# Designing a minibinder for a Pseudomonas CBS domain protein

The target is a CBS domain-containing protein from Pseudomonas aeruginosa, and the sequence here may cover just one domain of it.

Target sequence: RRPAPWPSCCRTTGYPPARCDARSLTYALRRRMGELTAARIMSRDVQTASTETFIDDAWKQLQDHRLKALPVLDEHRRLAGIVTQSDLLKHFRPDGSPFKRLRFLRGTKLKTIMTTPVVCVQADTHAVELVSLLSDEGLHCLPVLNEAGYLVGIVSQTDLIAALYRNWLQHLGQADQIT

The binder is a helical protein of 76 residues.

Starting design: MEEYTLEEFEKDYKELVEEFPEFEPLLGPIYKLVRKNWENLSEEEKKIPILLSKLMIAIVDGDEEEVKKVKKELKQ

Structure prediction before any mutation:
């Protein structure tokens, strides 16, 4: 299949235009953003913890898997909260003493420090809304739930950046279609 | 590969939006995310926003040779 021609510069387009004005290009790219959903962007292999997990165990899990955030599930595997690496660091060094930090961490469960309620999205949420949530509302990541309310993925800010830019490159005409 | 800095990214973005204000509503929110995550991006990932901006400018200017050049660079 031939690659798509250059974006139509206007809604009344002729193909192929030698030039496309900035307003028409912006419109075309926004349309392509609308084709991208959380399901396409999200990381599906999501590490989680329990509300009953102690924070030092959660810290080890974050380090072992090189994660910045960890969704927290209740006993029914429903999303109950989220903790970030920076949240745990506040309890990891309360006075700078390694021995005090170790004892303090063992005494605290995630349910007492986790962020709740959690802003979540559905798998069919479009990238326009994801950008709004992650950029304008300052959220670090977005858990993705299925219709039954169970966690199926997570969208990080870097996942969103990569997916948007590659999607636009693909649809500006030729990057992935040249063989 | 030469290292691309956050200061260069911000300068390039400001120049783009000053010349083409029509791009700001689309690119602004995404550029905020790129700035916030700069240290978490690979060197290749840092270059993609700027190369895409160059592509957008080349398309608006009708510079077909620059379009071909940028597209080749983006695939690398």
């Amino acid at each position: 299949r031939r690659p798509a021609p250059w974006p139509s510069c206007c809604r009344t387009t002729g193909y192929p235009p030698a030039r496309c004005d900035a307003r028409s290009l912006t419109y075309a790219l926004r349309r392509r953003m609308g084709e991208l959903t959380a399901a396409r962007i999200m990381s599906r292999d999501v590490q989680t913890a329990s509300t009953e997990t102690f924070i030092d165990d959660a810290w080890k899990q974050l380090q072992d898997h090189r994660l910045k955030a960890l969704p927290v599930l209740d006993e029914h595997r429903r999303l109950a909260g989220i903790v970030t690496q920076s949240d745990l660091l506040k309890h990891f060094r309360p006075d700078g003493s390694p021995f005090k930090r170790l004892r303090f961490l063992r005494g605290t469960k995630l349910k007492t420090i986790m962020t709740t309620p959690v802003v979540c999205v559905q798998a069919d949420t479009h990238a326009v809304e994801l950008v709004s949530l992650l950029s304008d509302e300052g959220l670090h990541c977005l858990p993705v739930l299925n219709e039954a309310g169970y966690l199926v993925g997570i969208v990080s800010q870097t996942d969103l950046i990569a997916a948007l830019y590659r999607n636009w490159l693909q649809h500006l005409g030729q990057a992935d279609q040249i063989t | 590969m030469e290292e691309y800095t956050l200061e260069e990214f911000e300068k390039d973005y400001k120049e783009l939006v000053e010349e083409f204000p029509e791009f700001e509503p689309l690119l602004g929110p995404i550029y905020k995310l790129v700035r916030k995550n700069w240290e978490n991006l690979s060197e290749e990932e840092k270059k993609i926003p700027i190369l895409l901006s160059k592509l957008m400018i080349a398309i608006v200017d009708g510079d077909e040779e620059e379009v071909k050049k940028v597209k080749k660079e983006l695939k690398q």

The site is mostly helical. One stretch of the target supplies Ala22, Leu25, Thr26 and Leu29, another runs from Gln157 through Tyr165 and Trp168 to Leu172, and Val131, Leu134 and Ser135 also contribute. The binder meets this surface mainly with its second and third helices.

All structures and outcomes here come from computer prediction and may not reflect real binding. Each variant makes one mutation in the working design, the best binder so far, and is compared with it.

1. Does Leu41Trp strengthen, weaken or preserve predicted binding? It weakens it. The binder's Leu41 sits in a loop and rests against the target's Thr158. With tryptophan there, the binder has no reliable placement on the target. A rigid double ring may be too bulky for a spot that leucine fills.

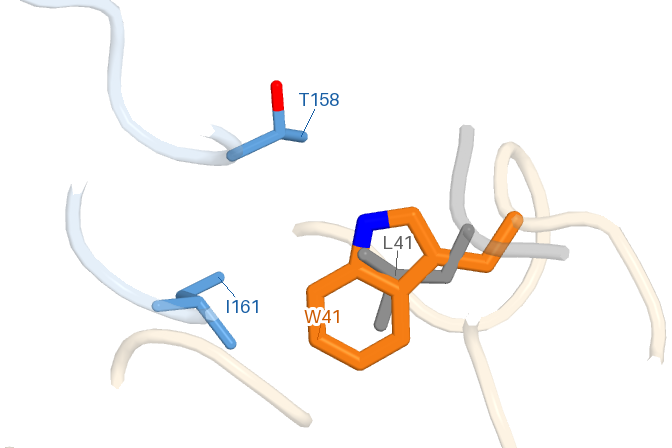
Leu41Trp near the target's Thr158 and Ile161, with the variant overlaid on the earlier pose (old side chain gray, new one orange, target residues blue). Each close-up shows one of several predicted models, with close polar atoms joined by dashes; the text counts only contacts that most of the models share.

2. True or false: Met56His is expected to outperform the working design. False, it should underperform. Met56, on the binder's third helix, lies against the target's Leu25 and Leu29. Histidine leaves the complex uncertain, perhaps because a polar ring is a poor partner for leucines.

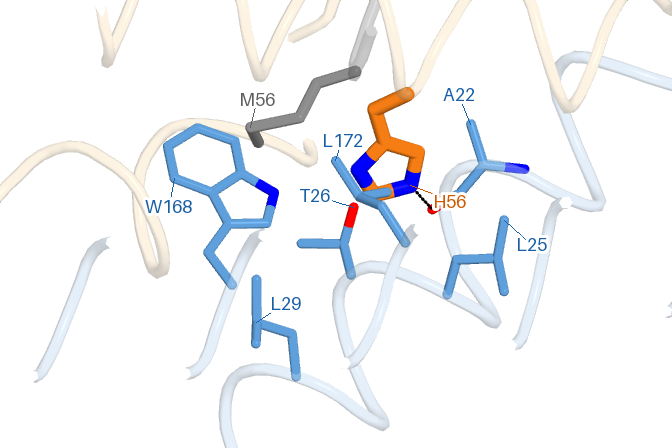
Met56His with the target's Leu25, Leu29 and Trp168.

3. Is Met56Ser predicted to be an improvement? No, a step backward. Serine is too short to be likely to reach the target's Leu25 and Leu29, and no clear binding arrangement emerges. Taken with histidine, this suggests that the position needs methionine's long, nonpolar chain.

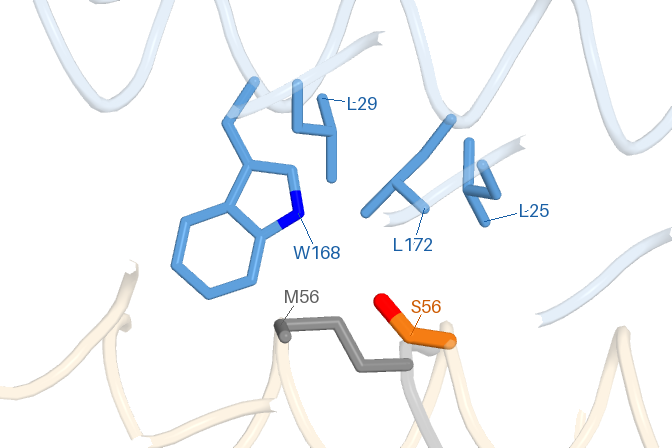
Met56Ser beside the target's Leu25 and Leu29.

4. How does Phe23Gln look for binding? Poor, as modelled binding deteriorates. Phe23, on the binder's second helix, covers the target's Ala22 and Leu25. With glutamine, the binder's position is in doubt. A flexible amide probably cannot replace a flat hydrocarbon ring on this greasy patch.

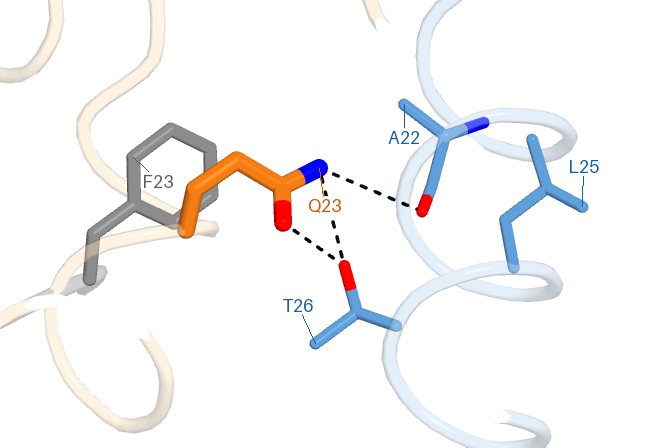
Phe23Gln with the target's Ala22, Leu25 and Thr26.

5. What is Leu26Phe predicted to do to target engagement? Probably weaken it. The binder's Leu26, also on the second helix, nestles among the target's Thr26, Leu29, Arg30 and Trp168. Phenylalanine is hydrophobic too, yet it yields no dependable complex, so its broader shape may be the trouble.

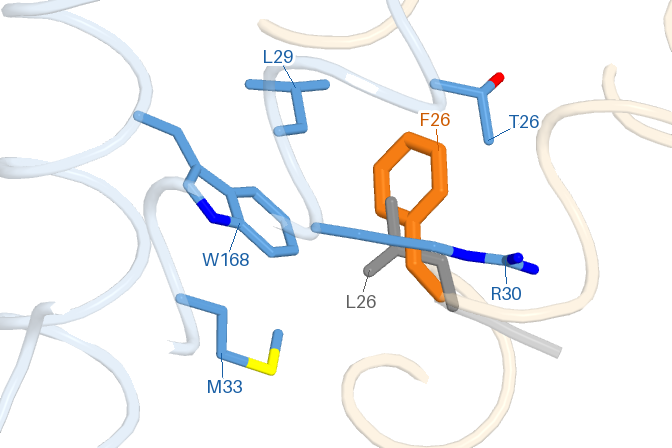
Leu26Phe among the target's Thr26, Leu29, Arg30 and Trp168.

6. By this estimate, does Lys71Glu make binding stronger, weaker or no different? Weaker. Lys71, on the binder's fourth helix, only grazes the target's Leu172 and Gly173. Reversing its charge leaves the docking unresolved, which such light contact does little to explain.

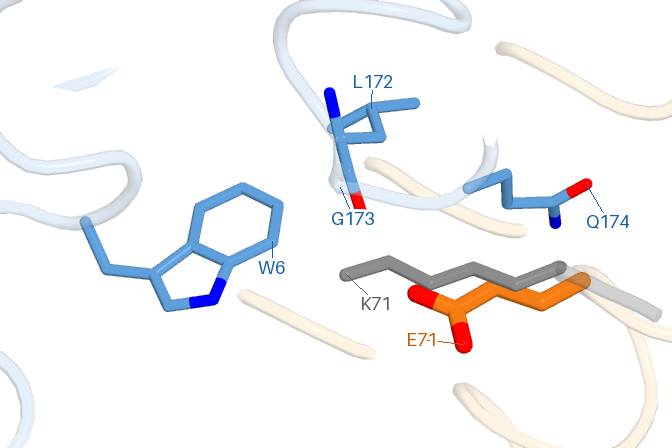
Lys71Glu near the target's Leu172 and Gly173.

7. Would Lys71Leu beat the working design in predicted binding? No, it would fall short. Leucine is a natural chemical match for the target's Leu172, but again the binder finds no settled position. Both replacements remove a positive charge, so that charge may matter, although the contacts do not show how.

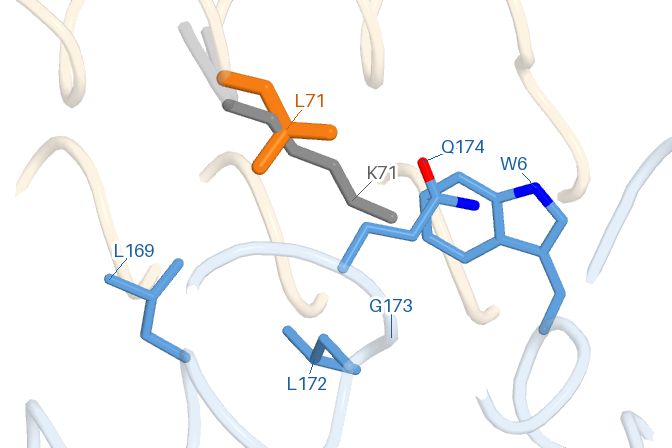
Lys71Leu overlaid on the earlier pose, near the target's Leu169, Leu172 and Gly173.

8. Should we expect Val34Trp to be an improvement? No, it is predicted to be a setback. Val34, on the binder's second helix, tucks against the target's Ile161 and Tyr165. The tryptophan variant cannot be placed with confidence. A plausible reading is that so large a ring holds the helices apart.

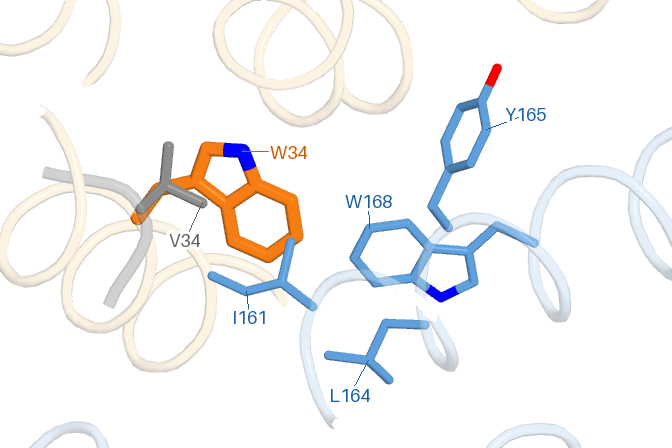
Val34Trp beside the target's Ile161 and Tyr165.

9. What is the binding outlook for Leu26Ala? Unfavorable, with a computed decline. Alanine removes most of the side chain that meets the target's Thr26, Leu29, Arg30 and Trp168, and the fit becomes uncertain. Since both a larger and a smaller residue lose ground, this pocket appears to suit leucine's size.

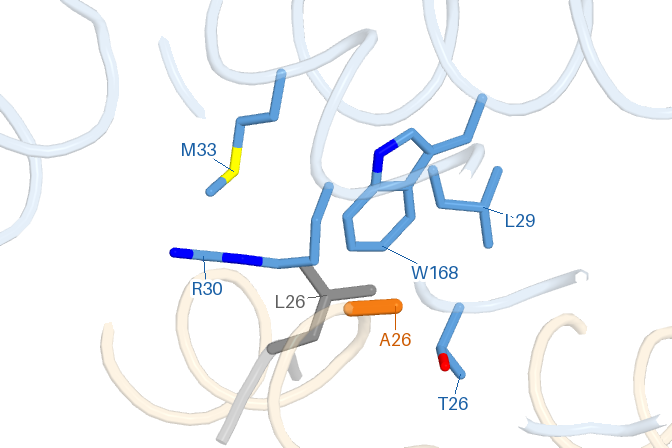
Leu26Ala with the target's Thr26, Leu29, Arg30 and Trp168.

10. What follows from Asp61Arg for target engagement? Probably stronger engagement, so this variant becomes the working design. Asp61, on the binder's third helix, just brushes the target's Arg19, while the new arginine makes no lasting contact with the target. Elsewhere, the binder's Lys71 comes to rest against the target's Asp176, and the binder's Asn40 loses its hydrogen bond to the target's Lys68. These contacts give no clear reason for the gain, and simple charge pairing would favor aspartate next to Arg19.

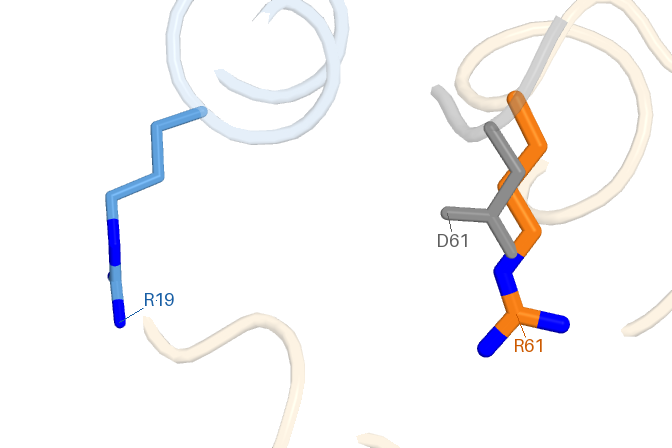
Asp61Arg and the target's Arg19.

11. Is Phe23Tyr expected to strengthen, weaken or preserve binding? It weakens the predicted binding by a large margin. Tyrosine adds only a hydroxyl to the ring that covers the target's Ala22 and Leu25, yet no convincing complex forms in the model. Like glutamine, it brings a polar group to a nonpolar patch, where it may give up water without finding a hydrogen-bonding partner.

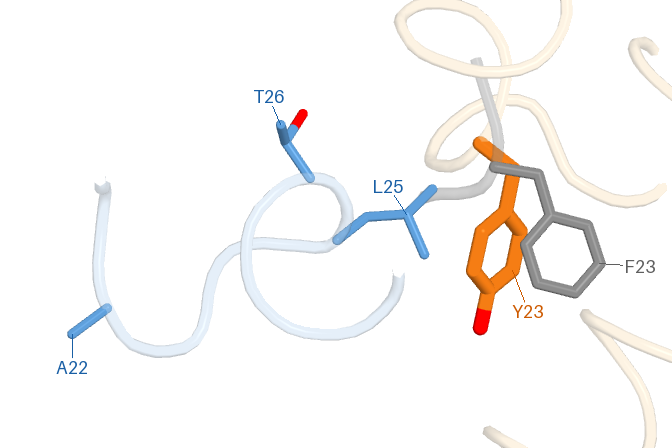
Phe23Tyr by the target's Ala22, Leu25 and Thr26.

12. True or false: Leu41Lys would outperform the working design in the model. False, it would do worse. Lysine gives up leucine's contact with the target's Thr158 and only skims Gln157, and the whole binder shifts. The binder's Leu16 and Phe20 now meet the target's Trp6, and its Phe23 reaches the target's Trp168. However, the binder's Ile30 leaves Trp168, its Leu33 leaves the target's Gln157, and its Asn37 loses a hydrogen bond to that same glutamine. Considering tryptophan as well, a medium-sized nonpolar residue here seems to help keep the binder seated.

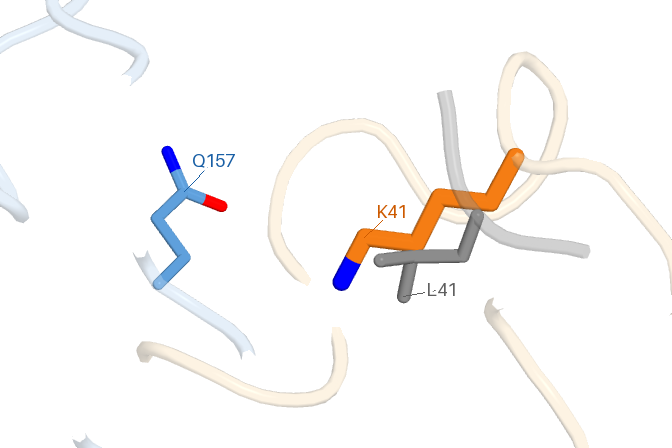
Leu41Lys near the target's Gln157, with the old binder overlaid on the new pose.

13. Is Leu26Tyr predicted to improve on the working design? No, it is a long step backward. Leucine's snug fit among the target's Thr26, Leu29, Arg30 and Trp168 gives way to an ill-defined complex. Tyrosine probably crowds the pocket as phenylalanine may, with the added burden of a hydroxyl to accommodate.

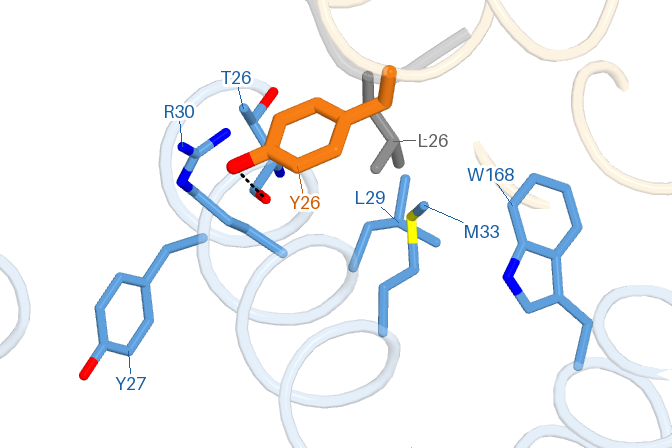
Leu26Tyr among the target's Thr26, Leu29, Arg30 and Trp168.

14. How does Asn37Pro look for binding? Very poor, with a steep predicted drop. Asn37, on the binder's second helix, hydrogen bonds to the target's Gln157 and leans on Thr158. With proline, the binder has no trustworthy placement. Proline's side chain cannot make that bond, and its ring tends to distort helices, so either effect could be responsible.

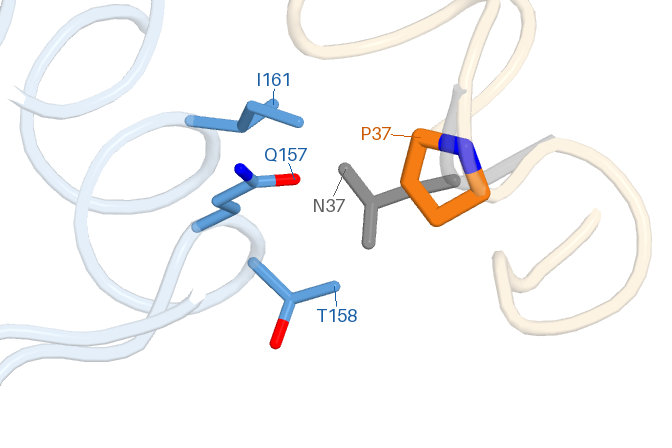
Asn37Pro overlaid on the earlier pose, with the target's Gln157, Thr158 and Ile161.

15. What should Val60Leu do to target engagement? It is predicted to strengthen it, and the mutation joins Asp61Arg in the working design. Val60, on the binder's third helix, touches the target's Asp21 and Ala22. Leucine keeps these contacts and extends to the target's Leu25, and that extra hydrophobic reach may account for the gain. The rest of the interface adjusts too. The binder's Phe23, Asn37 and Leu52 pick up the target's Thr26, Ile161 and Leu172, respectively. Meanwhile, the binder's Leu26 and Met56 slip off the target's Trp168 and Leu29, and the binder's Glu22 loses a backbone hydrogen bond to the target's Thr26.

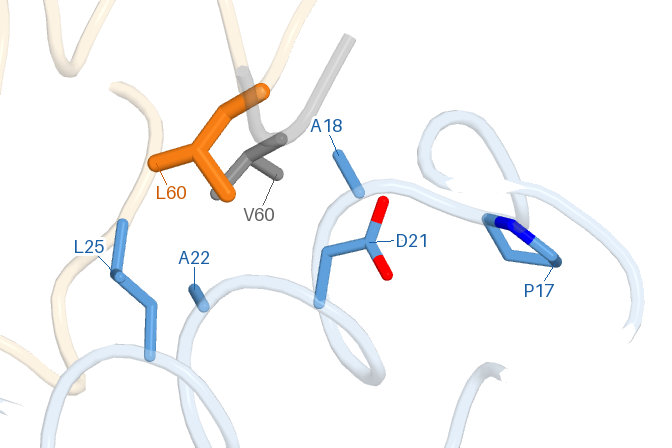
Val60Leu with the target's Asp21, Ala22 and Leu25.

16. By this estimate, does Leu52Phe strengthen, weaken or preserve binding? It strengthens it, and the mutation is carried forward. On the binder's third helix, both the old and new side chains meet the target's Tyr165, Trp168, Leu169 and Leu172. The partners are unchanged, so the ring may simply fill this aromatic, hydrophobic surface better. The binder's Leu26 also regains the target's Trp168 and its Met56 regains the target's Leu29, although its Ile59 loses touch with the target's Trp6.

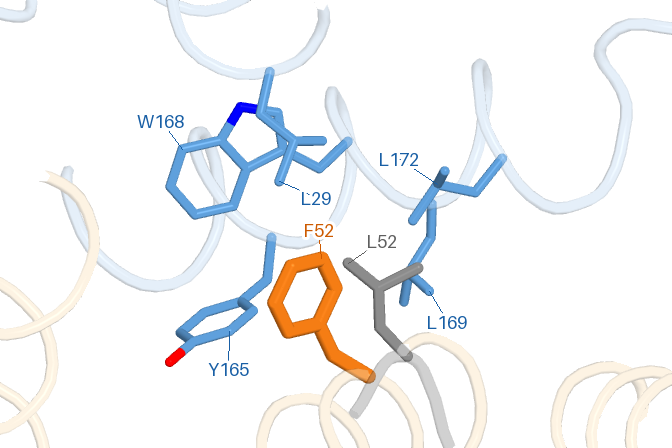
Leu52Phe with the target's Tyr165, Trp168, Leu169 and Leu172.

17. Would Pro21Thr outperform the working design in predicted binding? No, the two would roughly tie, and proline stays. Pro21, at the start of the binder's second helix, lies against the target's Arg19, whereas threonine keeps no consistent contact with the target. That contact therefore seems to contribute little.

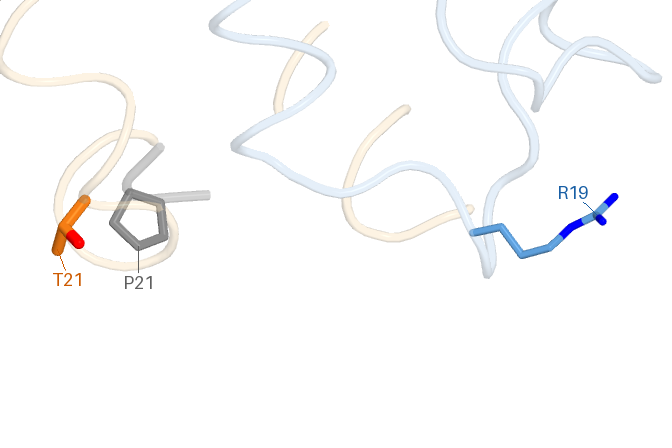
Pro21Thr and the target's Arg19.

The best design overall combines Leu52Phe, Val60Leu and Asp61Arg. It is predicted to bind far better than the starting design, and its interface is modelled with confidence.

Final design: MEEYTLEEFEKDYKELVEEFPEFEPLLGPIYKLVRKNWENLSEEEKKIPILFSKLMIAILRGDEEEVKKVKKELKQ

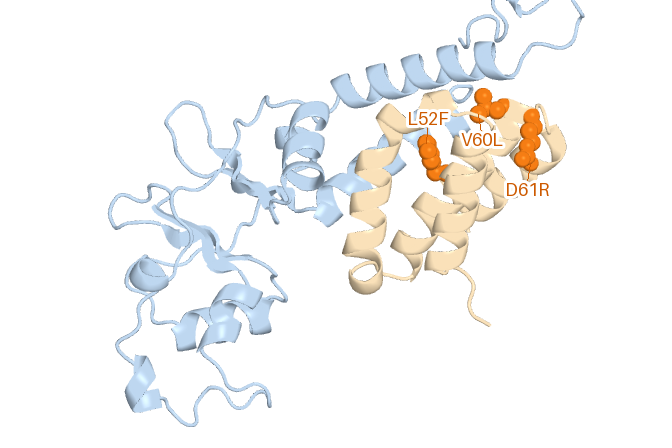
The final complex, with the target pale blue, the binder pale orange and the side chains that differ from the start as orange spheres.

What does this target want from a binder? The predictions favor a hydrophobic face with closely matched side chains. On the binder's second helix, that means phenylalanine at 23 over the target's Ala22 and Leu25, leucine at 26 against the target's Leu29 and Trp168, and a compact valine at 34 beside the target's Ile161 and Tyr165. The binder's Ile30 and Leu33 also have broad contacts, though neither is tested here.

On the third helix, the predictions favor phenylalanine at 52 against the target's Tyr165 and Trp168, with methionine at 56 and leucine at 60 both reaching the target's Leu25. Toward the edge, they favor keeping the binder's Asn37 for its hydrogen bond to the target's Gln157, and its Leu41 against the target's Thr158. Arginine at binder position 61 and lysine at 71 are also preferred, for reasons the contacts leave open.

The changes to avoid, by these predictions, are polar groups at binder positions 23 and 56, aromatic rings or alanine at 26, tryptophan at 34 or 41, lysine at 41, proline at 37, and glutamate or leucine at 71. Extra hydrophobic bulk is favored at 52 and 60, where the target appears to have room for it.